The target is the HTH-type transcriptional regulator YwnA from Actinomycetes.

Target sequence: MSANSRMTVATHALTWMALVCPKRPDGIVTSDEIAASVNTNPVVIRRTLGGLRDAGLVVSQRGQGAGWRLAREPGAITLRDVYLAVEPDPLLALHASAPNRKCPVGRGIPPVLRGAYDRAEEAMKAELAAVTVADVLKETVA

Starting minibinder: SEEERQEAIGDALADLFLERSDALGVEFDFDADDGSVEENEPEWIKKMMDAVENYYDDEVQEKFLNKLMAKAKKRKAARQ

Predicted complex (target, then binder):
């Protein structure tokens, strides 16, 4: 299993929206426009935006002028917010089969590793919380 | 080659999607950009899209979607 790019695609989409939406009269952009910047299929973008909408980061508009806009200021969207919106599963998983309980390592290793994995994931989330979409945009276009 | 394998997988997944769509009499709207498709997505479509996303890399996912849209567009044109 290779690393996925969900976080990168979502962050790119939000960063592009942070640049472009303020230049639009209604603040609305299309998934086709975002897909062109990301260089991917528009269906990937719409599914990504759907997850971001569920997390309260974007809103969709129906009817005439259909499309998407930001739900929050770019400076109020952290990379942790994006991570939580697109990564539902733990970063590191325990083995699906329970270990051999007749072995002291087998009995003891799951809680030790779960604890270590939770701390590592929280440390990563804390670093992501320090970076906003506005920060990403500023560094990208500098 | 790896690219030829990815192309073949993408093509097979697109065919499976369309076969299921035909069996259920449901057509996916690839052009709607108002969030309604994603909000009202039939469960089987959600499961298939999630499965492709989770079990294949980004390149296979993109090839699948590109081939699916092309095949669906060609089928729609042929019905005209």
């Amino acid at each position: 299993m290779s690393a996925n790019s969900r976080m990168t695609v979502a962050t790119h989409a939000l960063t592009w929206m942070a640049l472009v939406c303020p230049k639009r009269p209604d603040g609305i952009v299309t998934s086709d426009e975002i897909a062109a910047s990301v260089n991917t299929n528009p269906v990937v973008i719409r599914r990504t935006l759907g997850g971001l909408r569920d997390a309260g980061l974007v809103v969709s508009q129906r009817g005439q002028g259909a499309g998407w806009r930001l739900a929050r200021e770019p400076g109020a969207i952290t990379l942790r917010d994006v991570y939580l919106a697109v990564e539902p599963d733990p970063l590191l998983a325990l083995h699906a089969s329970a270990p051999n309980r007749k072995c002291p390592v087998g009995r003891g290793i799951p809680p030790v590793l779960r604890g270590a994995y939770d701390r590592a994931e929280e440390a990563m989330k804390a670093e992501l919380a320090a970076v906003t979409v506005a920060d990403v945009l500023k560094e990208t276009v500098a | 080659s790896e690219e030829e394998r990815q192309e073949a997988i993408g093509d097979a997944l697109a065919d499976l999607f369309l076969e299921r769509s035909d069996a259920l009499g449901v057509e996916f709207d690839f052009d709607a950009d108002d969030g309604s498709v994603e909000e009202n997505e039939p469960e089987w479509i959600k499961k298939m899209m999630d499965a492709v996303e989770n079990y294949y890399d980004d390149e296979v996912q993109e090839k699948f979607l590109n081939k699916l849209m092309a095949k669906a567009k060609k089928r729609k044109a042929a019905r005209q």

Every structure and binding outcome below came from computed models of the complex, and none was measured.

The first step was D34→V on the binder, and this form was predicted to perform worse against the target than the starting design. D34 sat in a loop, with its backbone hydrogen-bonded to target S60, and rested against target R62. The variant could not be placed reliably on the target, so it had no new contacts to inspect. A negative charge suits a neighbouring arginine, and valine both removes that charge and restricts the backbone, either of which may have hurt. The start remained the working design.

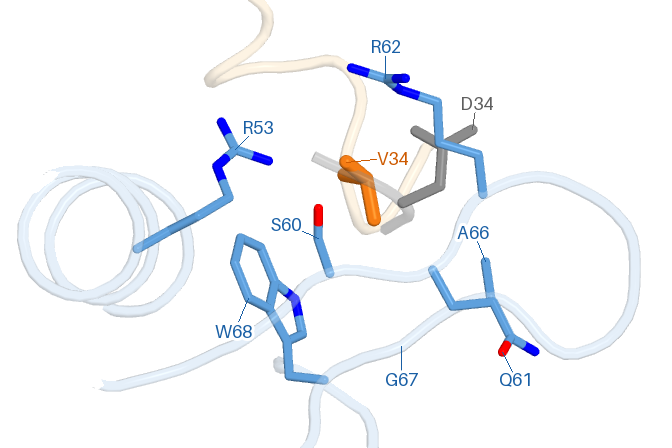
D34→V, with the old side chain in gray, the new one in orange and target residues, including S60 and R62, in blue. Each close-up shows one of several predicted models, with close polar atoms joined by dashes; the text follows the consensus of the predictions, so the two can differ.

The next step, N54→D, gave essentially no change in predicted affinity. In the binder's third helix, N54 had only grazed target M1 and R6, whereas the aspartate formed a salt bridge with R6. An added ion pair does not automatically help, since its attraction can be cancelled by the cost of stripping water from the charges. That may have happened here, and the edit was not kept.

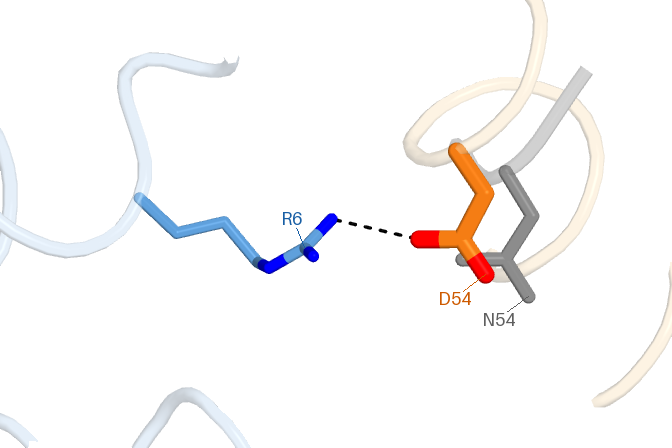
N54→D beside target R6.

With K46→W and M69→N together, modelled affinity was diminished versus the working design. Binder K46, in helix 3, had been at the edge of contact with target R47, and binder M69, in helix 4, had brushed target N41 and V43. The variant gave no dependable complex, and such light contacts do little to explain why. Asparagine is a poorer helix former than methionine, but neither edit was tested alone. Both were dropped.

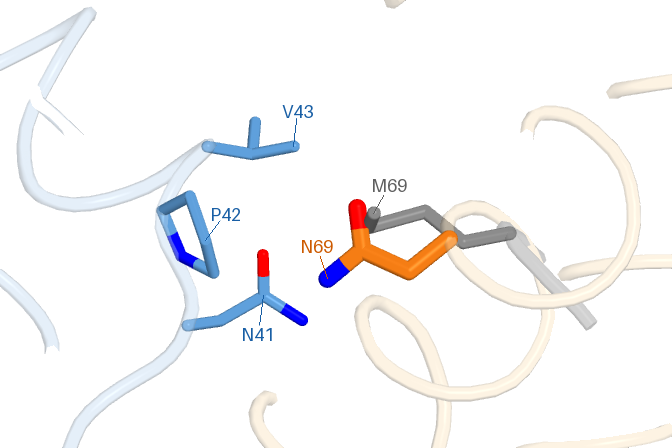
M69→N near target N41, P42 and V43.

Binding after A32→D plus L65→S was predicted to be weaker. The backbone of binder loop residue A32 had hydrogen-bonded to target R46, while binder L65 in helix 4 lay against target N41 and V43. With both changed, the binding position was uncertain. Serine offers a valine much less nonpolar surface than leucine does, although another aspartate in an already acidic loop could also have been responsible. The working design stayed as it was.

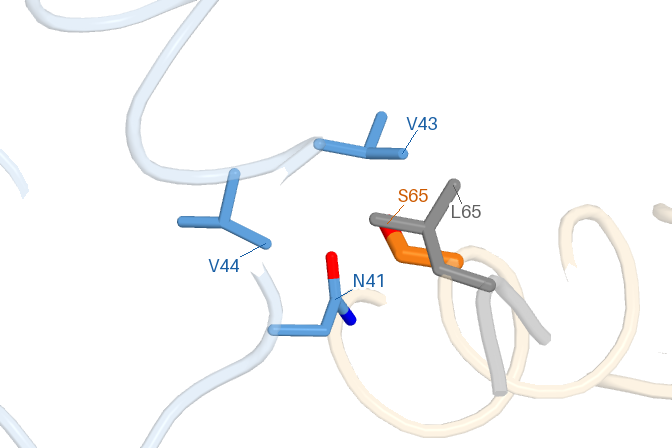
L65→S with target N41, V43 and V44.

The variant assessed next combined D33→E with E39→A, and its computed binding was weaker than that of the working design. Binder D33 had been closely fitted to the target: it nestled against T30 and S31, hydrogen-bonded to S31 and W68, and paired backbone to backbone with G67. Binder E39, in helix 2, had made a salt bridge with target R62. No trustworthy arrangement emerged for the variant, which was set aside. Glutamate keeps the charge of aspartate, but its extra carbon could misalign short, directional hydrogen bonds. Alanine cannot form the salt bridge, so either edit might account for the loss.

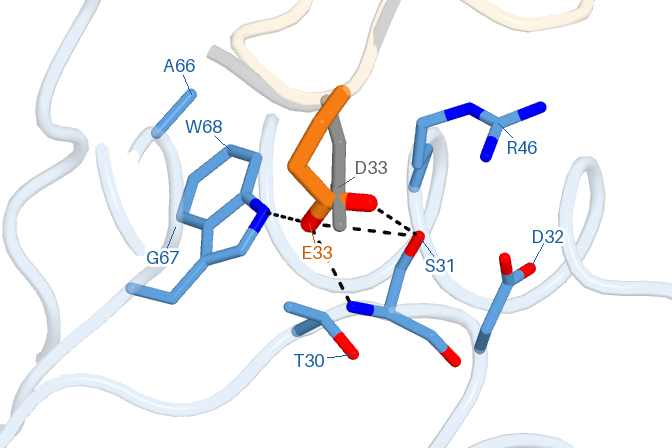
D33→E among target T30, S31, G67 and W68.

When it came to E38→Y, predicted binding got worse. From helix 2, binder E38 had lain along target R46 and formed a salt bridge with it. The tyrosine version had no well-defined binding mode and was discarded. Aromatic rings can stack on arginine, but this spot appeared to suit a slimmer, negatively charged partner.

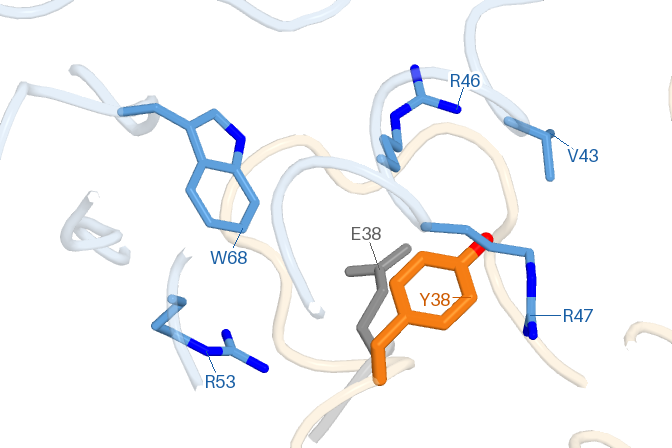
E38→Y with target R46, R47 and R53.

Against the target, the form carrying F30→D and E39→K was modelled as performing worse than the working design. Binder loop residue F30 had hydrogen-bonded to target R46 through its backbone, and binder E39 had paired with target R62. The new contacts could not be established. Lysine would put a positive charge beside that arginine, and aspartate could change how the loop sits. Both variants that removed E39 fared worse, though each carried another edit, so its importance remained an inference. Neither edit was retained.

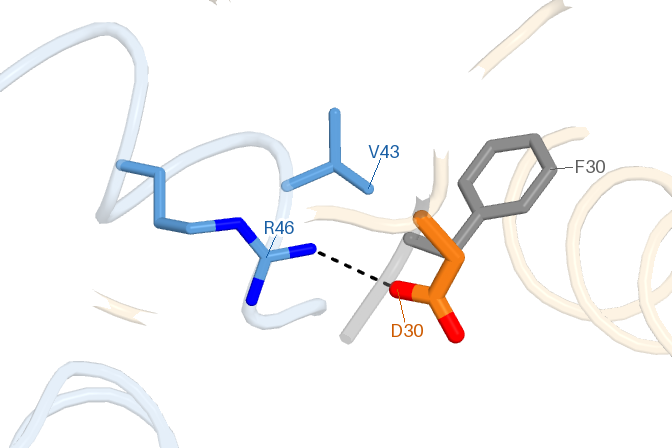
F30→D next to target V43 and R46.

The following step, D58→Y, brought a loss in predicted affinity. Binder D58, at the beginning of helix 4, had hydrogen-bonded to target S5, and the variant found no convincing fit. A short carboxylate is a good acceptor for a serine hydroxyl and often stabilizes the first turn of a helix. A bulky tyrosine would probably serve less well in both roles. D58 stayed.

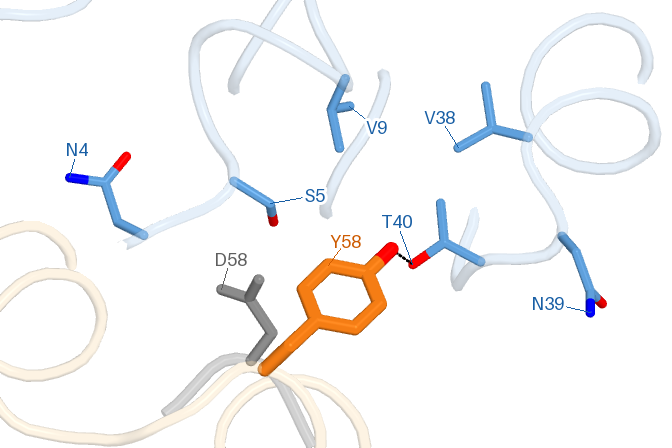
D58→Y near target N4, S5 and T40.

For A32→L with M49→R, expected affinity fell below that of the working design. Binder A32 had supplied its backbone hydrogen bond to target R46, and binder M49 in helix 3 had leaned on target R47. The resulting complex was too uncertain to read. Repulsion between the new arginine and target R47 is a plausible cause, as is crowding of the loop by leucine. The pair was not taken forward.

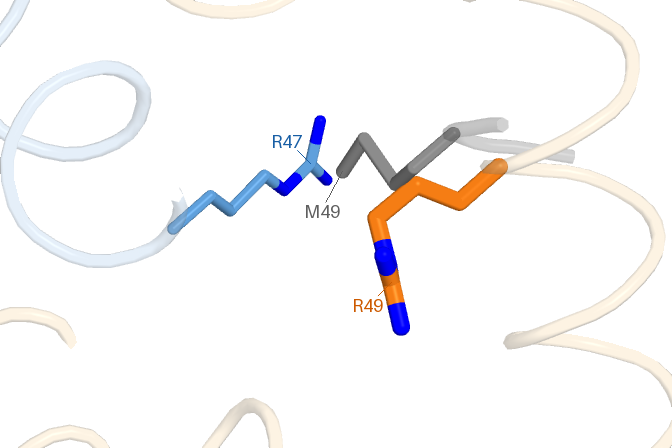
M49→R beside target R47.

Binding after F28→R and F30→W was predicted to be stronger. Both positions lay in a binder loop. F28 had made no consistent contact, and the arginine only just reached target V43. W30 kept the backbone hydrogen bond to target R46 and added packing against V43. Elsewhere, target R47 exchanged its salt bridge with binder E41 for one with binder E53. The larger ring covering a hydrophobic valine is an appealing explanation, but the edits were never separated. Both entered the working design.

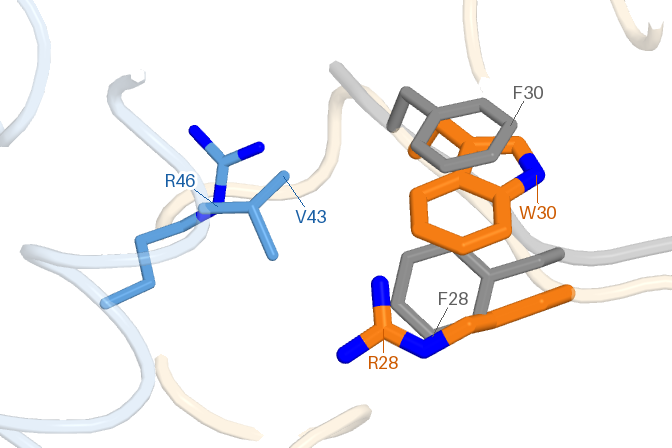
F30→W and F28→R with target V43 and R46.

Next came G35→L together with M49→W, whose modelled binding was far weaker than that of the updated working design. The backbone of binder loop residue G35 had hydrogen-bonded to target R53, and binder M49 had rested on target R47. The variant could not be positioned with any certainty. Glycine fits tight spaces and adopts backbone angles that are costly for other residues, so leucine may have distorted the loop. Tryptophan may also have been too large at 49. Both edits were rejected.

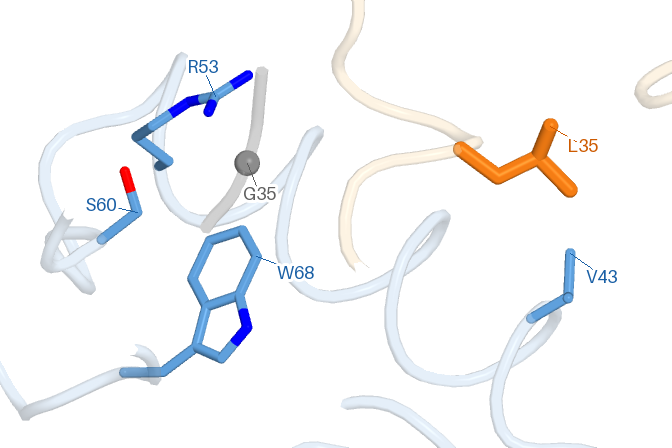
G35→L, laid onto the earlier design's pose, with target R53, S60 and W68.

As for E38→D, predicted binding got much worse. In the working design, binder E38 still lay against target R46, whereas the aspartate variant gave no reliable complex. This edit preserved the charge and merely shortened the side chain by one carbon. Taken with the tyrosine result, it suggested that the position depends on glutamate's particular reach and shape, and perhaps on its greater preference for helices. E38 was kept.

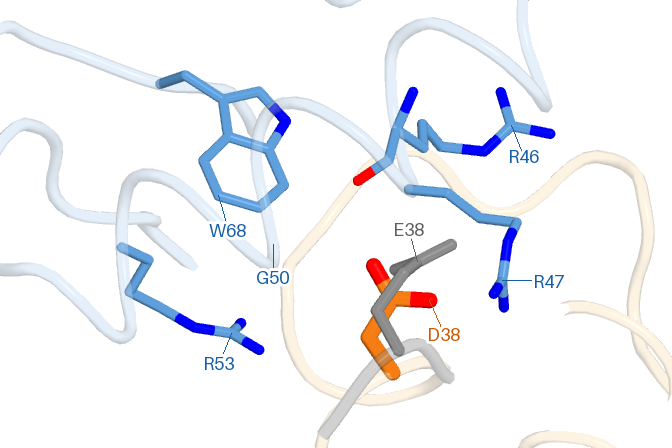
E38→D near target R46, R47 and R53.

The G35→N form was predicted to perform far worse against the target than the working design. Glycine's backbone had bonded to target R53, and with asparagine there was no credible placement to compare. Here position 35 changed alone, and even a polar residue that is common in turns could not stand in for it. The loop probably needed glycine's small size or backbone freedom, which would also fit the earlier leucine variant. The glycine remained.

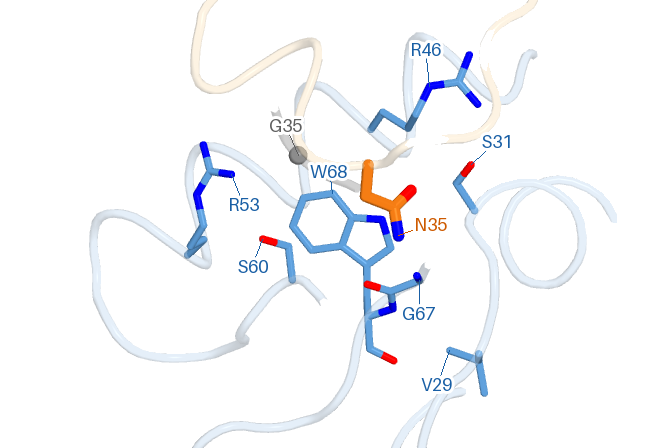
G35→N, superimposed on the earlier design's pose, with target R46, R53, S60 and W68.

The step D57→G yielded a gain in computed affinity. Position 57 lay in the binder loop just before helix 4, and neither aspartate nor glycine held a lasting contact with the target, so the contacts did not explain the result. Glycine might have eased the turn between helices, but that is conjecture. The edit joined the working design.

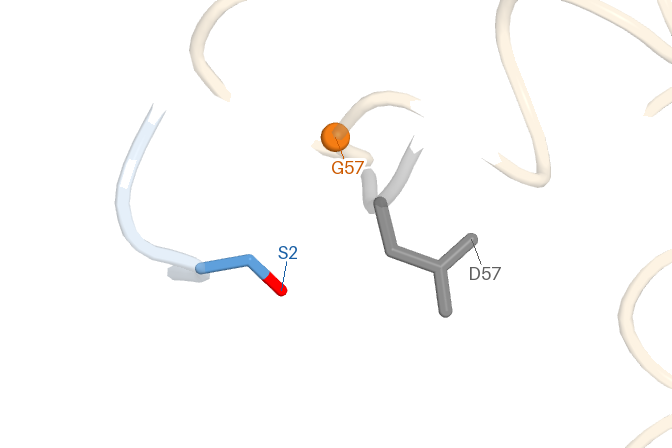
D57→G with target S2.

With M49→F and E62→V, predicted affinity improved over the working design. Binder F49 lay against target R47 as methionine had, now offering a flat aromatic face, which generally suits arginine. In helix 4, binder E62 had both packed against target T40 and hydrogen-bonded to it, while valine only skimmed target T40 and N41. The pair therefore came out ahead despite losing a hydrogen bond. Better packing at 49 or a lower cost of burying position 62 could each have contributed, and both edits were carried forward.

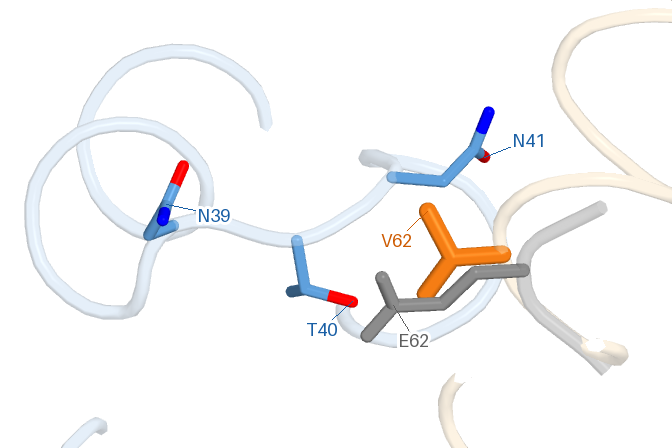
E62→V beside target N39, T40 and N41.

Binding after L65→G was computed to be far weaker. Binder L65 had covered target N41 and V43, whereas glycine kept only a faint contact with N41. The surroundings shifted too: binder F49 reached target V43, binder V62 gained a backbone hydrogen bond to target N41, and target R47 switched from binder E53 back to E41. These new contacts did not compensate. Lost hydrophobic packing, possibly with a less stable helix 4, would fit both this result and the earlier variant containing serine at 65. The leucine was retained.

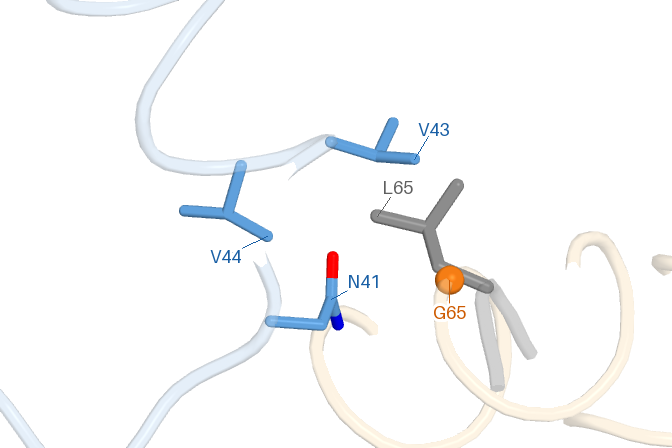
L65→G with target N41, V43 and V44.

The best design overall carried F28→R, F30→W, M49→F, D57→G and E62→V. It was predicted to bind far better than the start, with a confidently modelled interface.

Final sequence: SEEERQEAIGDALADLFLERSDALGVERDWDADDGSVEENEPEWIKKMFDAVENYYGDEVQVKFLNKLMAKAKKRKAARQ

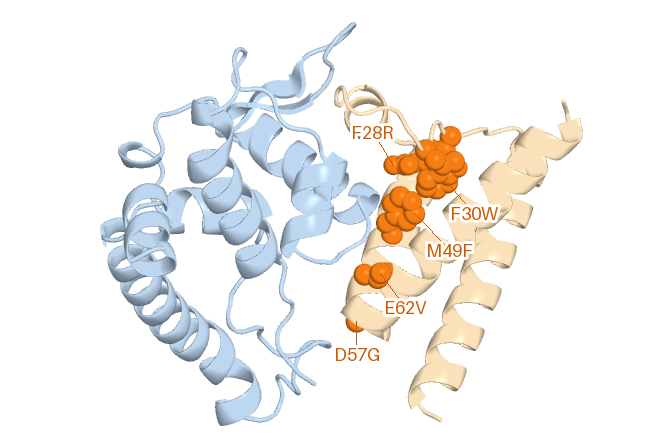
The whole final complex, with the target in pale blue, the binder in pale orange and the side chains that differ from the start as orange spheres.

Against this arginine-rich site, the predictions favored a closely fitted binder loop. W30 and A32 offered backbone hydrogen bonds to target R46, D33 bonded to target S31, G67 and W68, D34 met target S60 and R62, and G35 met target R53. Acidic side chains on the binder helices supplied the salt bridges: E38 to target R46, E39 to R62, D50 to R47, and E53 to both R6 and R47. Short polar binder residues added hydrogen bonds, N54 to target R6, D58 to S5 and N66 to N41. Among these positions, single edits gave the clearest support for glycine at 35 and glutamate at 38, followed by aspartate at 34 and 58.

The models also favored nonpolar cover for target V43, provided by binder W30, L65 and M69, with binder F49 against target R47 and Q61 against V44. Leucine at 65 and glycine in the connecting loop at 57 were each supported by a single edit, while R28, W30, F49 and V62 were supported only in pairs. The predictions argued against adding a side chain at 35, shortening 38, putting tyrosine at 38 or 58, or shrinking 65, and, less certainly, against positive charges at 39 and 49, where they would face the target's arginines.